The target is a DUF1203 domain-containing protein from Pseudomonadota bacteria. Its binding site is a patch of loops and neighbouring strands, where exposed nonpolar side chains sit among charged ones.

Target sequence: MGFQISALEVDQFSHLFGQDEEELARQGVRRMVVDDKPGVPCRVSLQDVEVGEQVLLVNFEHHSMPTPFRASHAIFIQEWASTAIVDENVVPEMFRSRLLSVRAFDSAGMMIDADVIDGESLESLIERMLENEPVEYLHIHNARPGCYVGLVERTG

The binder is an antibody Fv, numbered sequentially along each chain, and it starts as: VH: QVQLVQSGAEVKKPGSSVKVSCKASGGTFIYSLSSWVRQAPGQGLEWMGGIDLNDGRTNYAQKFQGRVTITADESTSTAYMELSSLRSEDTAVYYCARYIIIIYNFLTFTYEYSFIWGQGTTVTVSS VL: QSALTQPASVSASPGQSITISCTGTSSGVRRLLLISWYQQHPGKAPKLLIFDVNKRPSGVSHRFSGSKSGNTASLTISGLQAEDEADYYCSSLASNFQWVFGTGTKVTVL

Folding the sequences together gives this model.
């Protein structure tokens, strides 16, 4: 069994790039400077943004399925980021350094499994959840703040 | 048992509007989406749009954008579809349908799904 | 534009099995979500046969089964009976979170 981790597409956010602070504020978006290590995870590049660099804080509907599990959360996007291309069965490094909440959904968008895991062991939880035939996709979140991080799907 | 009952058949002139009602009865749901589908004579099923009954969000098929309005009245458990600027090609049977999720237990992830159809409403557009 | 393509018609003799395909176009249907099947007899409203790929509602005969492989879903009717003569439609939730219906298949029992 194989899995694919996917980033958010940059084109969902590119309309925000280059706008001044007033324009961003009218849309509820805030530009910020990263001031802590290990940094802030960008959901487009699937990389931690380095200290001193700028990010956009955006309220994003990461689960738009027509179920009670429709959800939005604040996420960080680095301006001008390129959408990550992740190889099959590869977990980006930024996941490995974090405590993660993994949520499994059926094709109707209803949650049918959930667990918390150290990111260093993420592959084992992904594989266990994807062995369950009704599972259509997984969402990975940061466990403590609750922010959406990435999508996982079965390959094959 | 949940039932969807639609308003009666209508005959309309080109350029006018029609408003079809769809009343739900016989059940309790935690989550539902009201959907509208039409079928012209001899043709297949065509999705027109819907309304999420939990937050009021609407979504319309591009073909009907600007001519269709879907609403709901929680107090009467009734959804409505209004189609304006009618043409002869709008002659069809109009169905309401409801996608329902019943949640028995969140801890065991025990749910029931259903997609229920109303009986249909024939709308004839002729001069 | 998203579309689900079905064969226009399928025919077989009583007792035989048939399979009806439902294929999404690559331009609009990246994943087939909430694939469902409906039976419609002339003059009647559609009736749900299969929900979400392979889930059979209560009261639907075990002769109806569903499956999915890649961007194609299938409805199988085994032990074909005269009352199975009807139109059959699939539906899916498209990538823009809009519902789409298949083109429909007329089943004729010979």
């Amino acid at each position: 069994m194989g899995f694919q981790i996917s980033a958010l597409e940059v084109d969902q956010f590119s309309h925000l790039f280059g706008q001044d602070e007033e324009e961003l504020a009218r849309q509820g978006v805030r530009r910020m400077v990263v001031d802590d290590k290990p940094g802030v995870p960008c959901r487009v590049s699937l990389q931690d943004v380095e200290v001193g660099e700028q990010v956009l804080l955006v309220n994003f509907e990461h689960h738009s399925m027509p179920t009670p599990f429709r959800a939005s959360h604040a996420i960080f996007i680095q301006e001008w980021a390129s959408t990550a291309i992740v190889d099959e069965n590869v977990v980006p490094e930024m996941f490995r350094s974090r405590l993660l909440s993994v949520r499994a959904f059926d094709s109707a968008g209803m949650m049918i499994d959930a667990d918390v895991i150290d990111g260093e062991s993420l592959e084992s939880l992904i594989e266990r959840m994807l062995e369950n035939e009704p599972v259509e996709y997984l969402h990975i979140h940061n466990a403590r703040p609750g922010c959406y991080v990435g999508l996982v799907e079965r390959t094959g | 048992q949940v039932q969807l009952v639609q308003s009666g058949a209508e005959v309309k002139k080109p350029g006018s509007s029609v408003k079809v009602s769809c009343k739900a009865s016989g059940g309790t749901f935690i989550y539902s989406l009201s959907s509208w589908v039409r079928q012209a004579p001899g043709q297949g099923l065509e999705w027109m749009g819907g309304i999420d009954l939990n937050d009021g969000r609407t979504n319309y098929a591009q073909k009907f954008q600007g001519r269709v309005t879907i609403t709901a009245d929680e107090s009467t458990s009734t959804a409505y579809m209004e189609l304006s600027s009618l043409r002869s090609e709008d002659t069809a049977v109009y169905y309401c349908a409801r996608y329902i999720i019943i949640i028995y237990n969140f801890l065991t992830f025990t749910y029931e799904y259903s997609f229920i159809w109303g009986q249909g409403t024939t709308v004839t557009v002729s001069s | 534009q998203s579309a689900l393509t079905q064969p226009a018609s399928v025919s077989a003799s009583p007792g035989q099995s048939i399979t009806i395909s439902c294929t999404g176009t690559s331009s609009g249907v990246r994943r087939l979500l909430l694939i469902s099947w409906y039976q419609q007899h002339p003059g009647k409203a559609p009736k749900l046969l299969i929900f979400d790929v392979n889930k059979r509602p209560s009261g639907v005969s075990h002769r109806f089964s569903g499956s999915k492989s890649g961007n194609t879903a299938s409805l199988t009717i085994s032990g074909l009976q005269a009352e199975d003569e009807a139109d059959y439609y699939c539906s899916s939730l498209a990538s823009n979170f809009q519902w789409v219906f298949g083109t429909g298949t007329k089943v004729t029992v010979l």

At the outset, the heavy chain covers the target's Pro66 to Arg70 loop and its Met110 to Asp113 stretch, while the light chain meets target Met65, Ser107 and Glu136. All structures here are model-generated, and the effects on binding are predicted from them rather than measured. Each trial mutates the best design so far, called the template.

## Trial 1

The variant with heavy-chain Phe109Val/Tyr111Leu and light-chain Leu93Phe is predicted to bind less tightly than the template. In the template's CDR-H3, Phe109 lies across target Met111, Ile112 and Asp113, while Tyr111 rests on target Met110 and hydrogen-bonds to the Met111 backbone. Light-chain Leu93 touches target Met65. The variant cannot be placed reliably, but its smaller heavy-chain residues plausibly cover less surface, and leucine has no hydroxyl to offer.

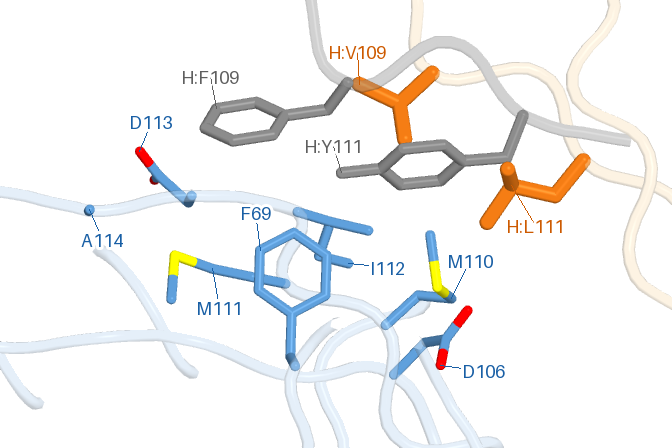
Heavy-chain Phe109Val/Tyr111Leu beside target Met110 to Ala114, with old side chains gray, new ones orange and target residues blue. Only one of the repeated predictions is pictured each time, with dashes for its possible hydrogen bonds; some don't hold up in repeat predictions, and the text doesn't count them.

## Trial 2

Predicted binding after heavy-chain Arg57Glu/Ile101Trp and light-chain Leu33Thr is weaker. Heavy-chain Arg57 forms a salt bridge with target Glu61, Ile101 sits against target Thr67 and Met110, and light-chain Leu33 contacts target Met65 and Glu136. With no dependable structure for the variant, charge repulsion, crowding by tryptophan and lost packing all remain possible causes.

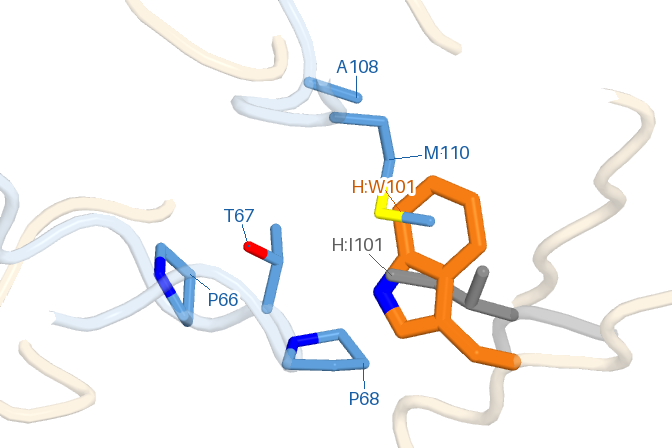
Heavy-chain Ile101Trp among target Thr67, Pro68 and Met110.

## Trial 3

Heavy-chain Tyr31Trp/Phe109Tyr/Tyr111Asn is expected to weaken the complex. Tyr31, in CDR-H1, lies along target Pro66 to Pro68 and hydrogen-bonds to the Thr67 backbone. Tryptophan may fit that loop less well, and asparagine at heavy-chain 111 removes a ring from target Met110. The variant's placement is uncertain, and no single mutation can take the blame.

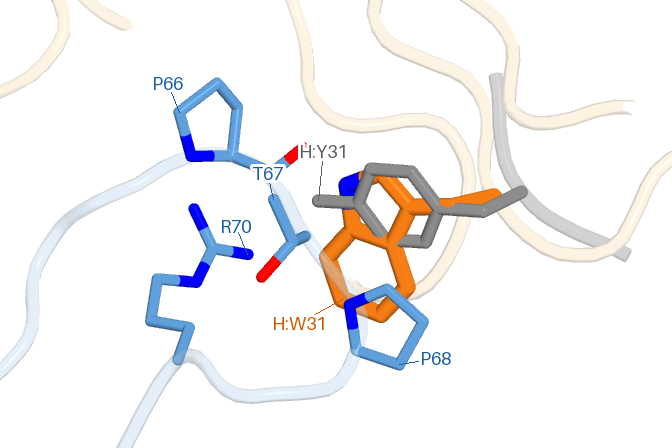
Heavy-chain Tyr31Trp beside target Pro66, Thr67, Pro68 and Arg70.

## Trial 4

The model says heavy-chain Asp52Thr strengthens the interface, so it enters the template. This CDR-H2 residue gives up a salt bridge with target Arg70 and now only grazes Arg70 and Pro66. Elsewhere, heavy-chain Tyr99 gains contact with target Ala108, and light-chain Asp52 no longer sits close to the like-charged target Asp106. Charged groups pay a price for shedding water, so the salt bridge may have been worth less than it looked.

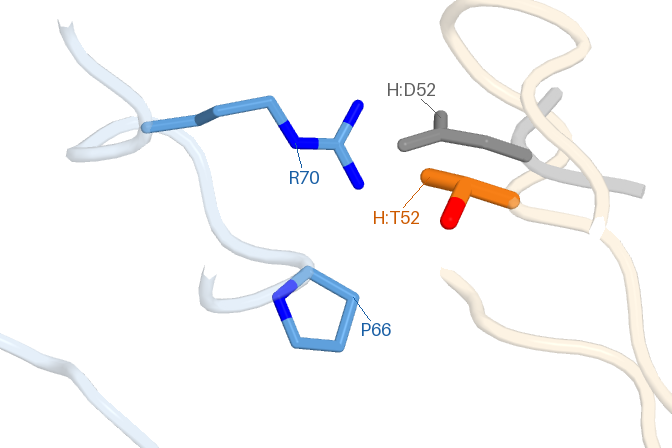
Heavy-chain Asp52Thr near target Pro66 and Arg70.

## Trial 5

The variant with heavy-chain Tyr113Leu and light-chain Leu33Phe/Pro57Arg is predicted to bind less tightly than the template. Heavy-chain Tyr113 hydrogen-bonds to target Asp106, which leucine's side chain cannot do, and touches target Ala108 and Met110. Light-chain Leu33 nestles among target Met65, Ser107 and Glu136, where a ring might be too bulky. Light-chain Pro57 has no lasting contact. No trustworthy pose emerges to test these ideas.

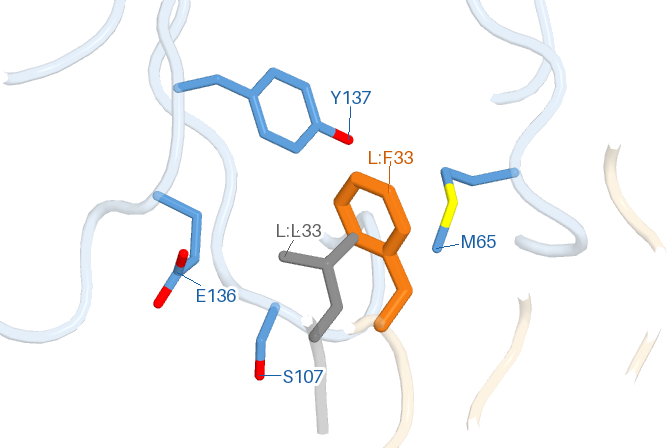
Light-chain Leu33Phe among target Met65, Ser107, Glu136 and Tyr137.

## Trial 6

Computed binding after heavy-chain Phe29Ser/Phe109Tyr and light-chain Phe97Met is stronger, and all three are carried forward. Heavy-chain Tyr109 keeps a ring against target Met111 to Asp113 while adding a polar tip. Light-chain Met97, in CDR-L3, retains target Ser64 and Met65 but lets go of Pro66. Heavy-chain position 29 has no stable contact either way. These contacts do not explain the gain.

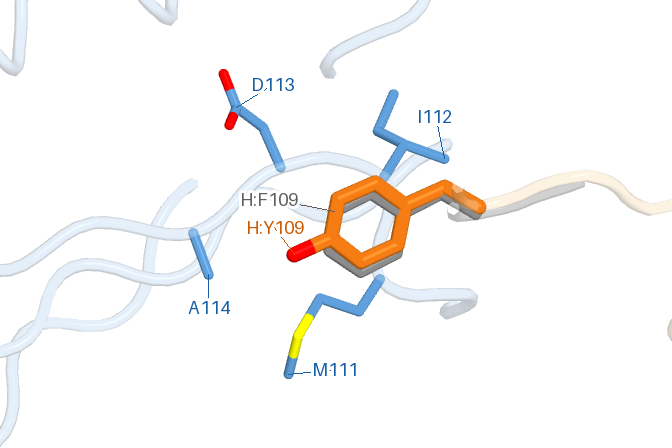
Heavy-chain Phe109Tyr against target Met111 to Ala114.

## Trial 7

Heavy-chain Tyr99Val/Tyr109Trp with light-chain Val53His is expected to weaken the complex greatly. Valine may be too short to reach target Ala108 as heavy-chain Tyr99 does, and tryptophan may be too broad for Tyr109's place on target Met111 to Asp113. Light-chain Val53 only brushes target Ser107. The variant has no reliable pose, so the causes stay unresolved.

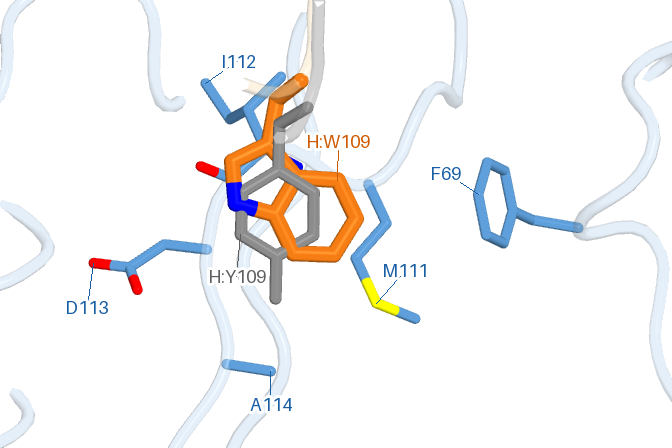
Heavy-chain Tyr109Trp near target Phe69 and Met111 to Ala114.

## Trial 8

According to the model, heavy-chain Ile103Asn with light-chain Leu34Ser strengthens the interface, and both join the template. In CDR-L1, Leu34 leans on target Met65, Ser107 and Ala108. Serine instead hydrogen-bonds with Ser107, using backbone and side-chain atoms on both sides. A small polar residue plausibly lets the loops draw together.

Heavy-chain position 103 leaves target Met110, while neighbouring Tyr104 settles onto target Met110 and Phe69. Heavy-chain Ile101 moves from target Thr67 to Pro68, and heavy-chain Tyr99 and Tyr109 lose target Ala108 and Met111, respectively. Either mutation could drive the gain.

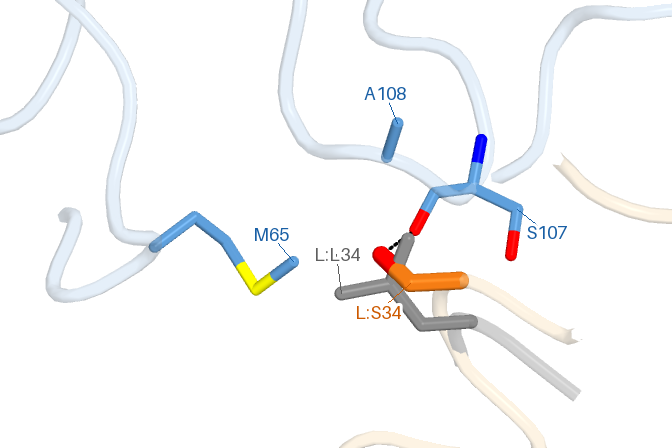
Light-chain Leu34Ser beside target Met65, Ser107 and Ala108.

## Trial 9

The variant with heavy-chain Tyr99Phe and light-chain Leu32Phe/Asp52Ser is predicted to bind more tightly, and becomes the template. Beforehand, light-chain Asp52 hydrogen-bonds to target Ser107 and the Ala108 backbone, but again lies near target Asp106. Serine gives up those bonds along with the negative charge, so relief from repulsion may outweigh their loss. The other two positions make little or no contact before or after, though they could contribute indirectly.

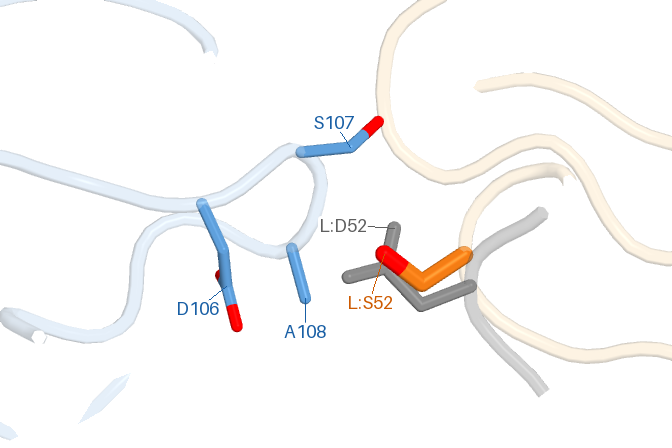
Light-chain Asp52Ser near target Asp106, Ser107 and Ala108.

## Trial 10

Predicted binding after heavy-chain Tyr111Phe and light-chain Val29Tyr/Leu93Tyr is much weaker. By now, heavy-chain Tyr111 hydrogen-bonds to target Asp106 while resting on Met110, and phenylalanine lacks the hydroxyl for that bond. Tyrosine at light-chain 93 could also crowd target Met65 and Pro66, which the leucine contacts. Light-chain Val29 has no persistent contact. The variant cannot be positioned with confidence, so both explanations are tentative.

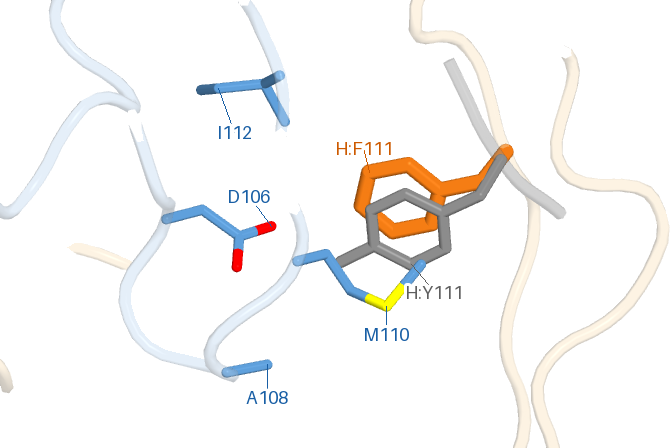
Heavy-chain Tyr111Phe among target Asp106, Ala108, Met110 and Ile112.

## Trial 11

Heavy-chain Tyr109Lys is expected to weaken the complex severely. The tyrosine lies over target Ile112, Asp113 and Ala114. Lysine might seem a natural partner for that aspartate, yet no convincing pose results. This lone mutation suggests that the strand favors a flat ring over a flexible, complementary charge.

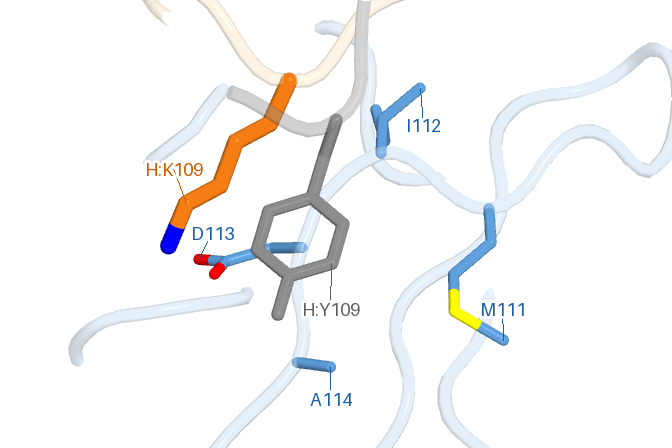
Heavy-chain Tyr109Lys laid onto the template's pose, beside target Met111 to Ala114.

## Trial 12

The model says heavy-chain Tyr31Met/Thr52Ala with light-chain Met97Phe weakens the interface greatly. Heavy-chain Tyr31 spans target Pro66 to Pro68 and hydrogen-bonds to that loop's backbone, whereas methionine only touches Thr67. Heavy-chain Ala52 and light-chain Phe97 both meet target Pro66, leaving Arg70 and Ser64, respectively.

The binder also shifts. Light-chain Ser34 loses its backbone-to-backbone bond with target Ser107, and light-chain Leu33 leaves target Met65. New contacts, including a bond from heavy-chain Arg57 to the target's Ser64 backbone, apparently do not compensate. Losing the tyrosine is a plausible cause, though it is not tested alone.

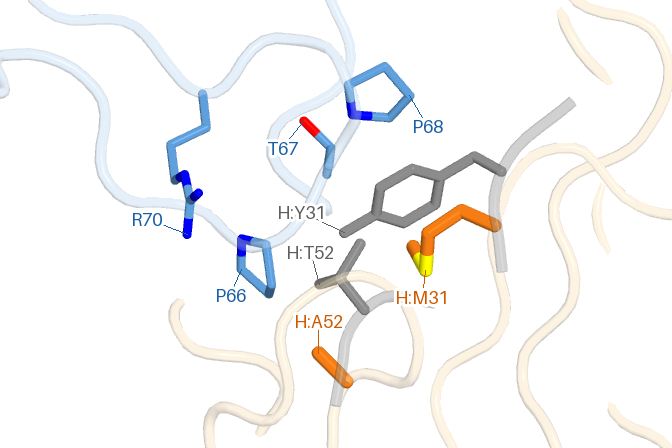
Heavy-chain Tyr31Met/Thr52Ala beside target Pro66, Thr67, Pro68 and Arg70.

## Trial 13

The light-chain Arg30Pro variant is predicted to bind about as tightly as the template, which stays unchanged. This CDR-L1 arginine only skims target Glu153, and proline makes no regular contact. Light-chain Leu93 also loses target Pro66. The mutated position seems peripheral enough to tolerate very different chemistry.

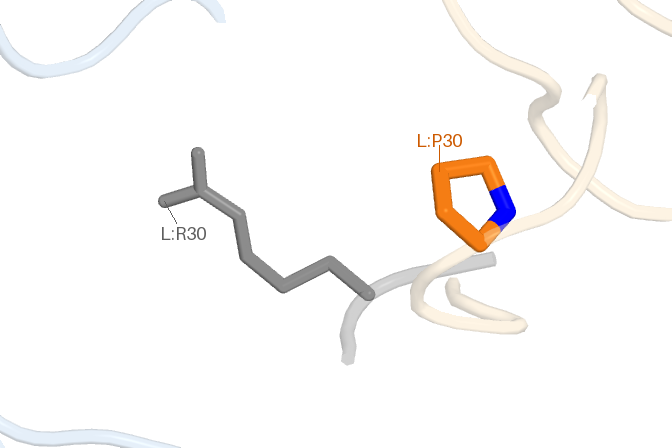
Light-chain Arg30Pro with the old binder laid onto the new pose, and no target residue close enough to draw.

## Trial 14

Computed binding after heavy-chain Thr52Leu/Arg57Phe/Phe106Asp is far weaker. Heavy-chain Phe57 still touches target Arg70 but cannot keep the salt bridge with Glu61. Heavy-chain Leu52 presses against target Pro66 and Arg70, and heavy-chain Asp106 loses a faint contact with target Phe69. Light-chain Leu33 also leaves target Met65 and Glu136, and light-chain Ser34 loses a hydrogen bond to target Ser107. Added packing, including light-chain Lys55 on target Pro134, seems a poor trade for these losses.

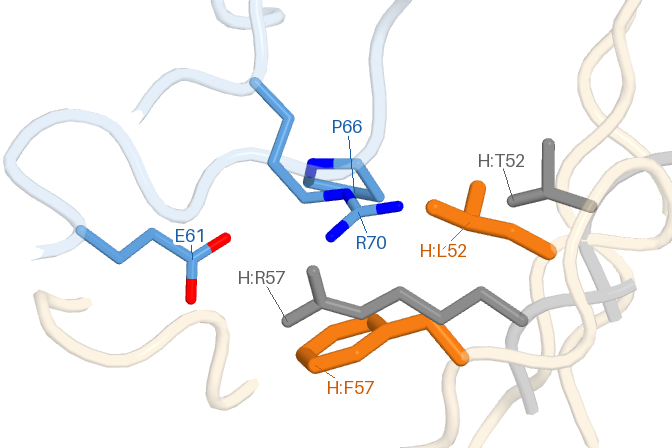
Heavy-chain Thr52Leu/Arg57Phe near target Glu61, Pro66 and Arg70.

## Trial 15

Heavy-chain Tyr109Asp is expected to weaken the complex sharply. It removes the ring from target Ile112 to Ala114 and would put a negative charge near target Asp113, although the variant's pose is uncertain. Since lysine also fares badly here, lost aromatic packing is a likelier shared explanation than repulsion alone.

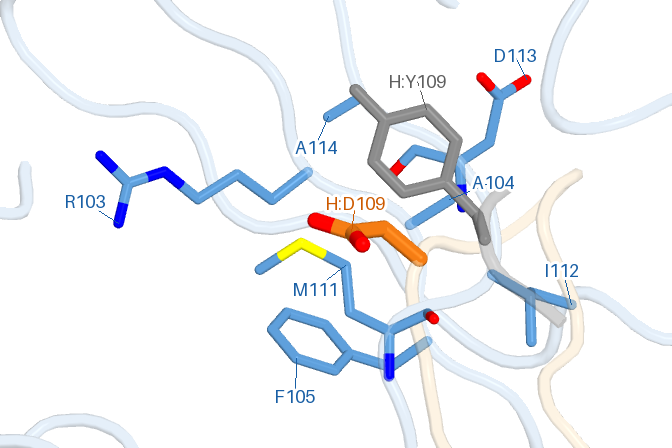
Heavy-chain Tyr109Asp laid onto the template's pose, near target Arg103 to Phe105 and Met111 to Ala114.

## What the target wants

The best design is the one from trial 9, predicted to bind far better than the start, with a confidently modelled interface. It carries heavy-chain Phe29Ser/Asp52Thr/Tyr99Phe/Ile103Asn/Phe109Tyr and light-chain Leu32Phe/Leu34Ser/Asp52Ser/Phe97Met.

Final sequence: VH: QVQLVQSGAEVKKPGSSVKVSCKASGGTSIYSLSSWVRQAPGQGLEWMGGITLNDGRTNYAQKFQGRVTITADESTSTAYMELSSLRSEDTAVYYCARFIIINYNFLTYTYEYSFIWGQGTTVTVSS VL: QSALTQPASVSASPGQSITISCTGTSSGVRRFLSISWYQQHPGKAPKLLIFSVNKRPSGVSHRFSGSKSGNTASLTISGLQAEDEADYYCSSLASNMQWVFGTGTKVTVL

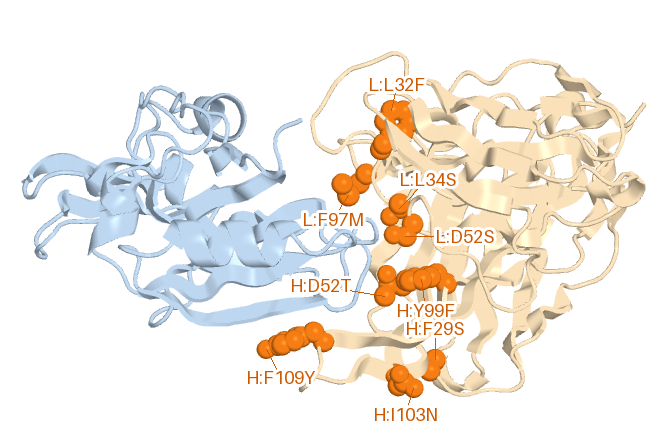
The final complex, with the target pale blue, the binder pale orange and side chains that differ from the start as orange spheres.

The predictions favor heavy-chain tyrosines across the site: Tyr31 on target Pro66 to Pro68, Tyr104 on target Phe69 and Met110, Tyr109 on the target's Ile112 to Ala114 strand, and Tyr111 on target Met110 and Asp106. All but Tyr109 pair packing with hydrogen bonding. Medium-sized nonpolar residues fill in, with heavy-chain Ile101 on target Pro68 and Met110, and light-chain Leu33 and Leu93 around target Met65.

Near target Asp106 and Ser107, the favored residues are small, neutral and polar, like light-chain Ser34 and Ser52. Threonine is likewise preferred to aspartate at heavy-chain 52. Salt bridges persist from heavy-chain Arg57 to target Glu61 and from light-chain Lys68 to target Glu136.

The clearest thing to avoid is a charge of either sign at heavy-chain 109. Less directly, because the mutations come in groups, the predictions also disfavor replacing heavy-chain Tyr31, Arg57 or Tyr111, and adding bulk at heavy-chain 101 or light-chain 33 and 93.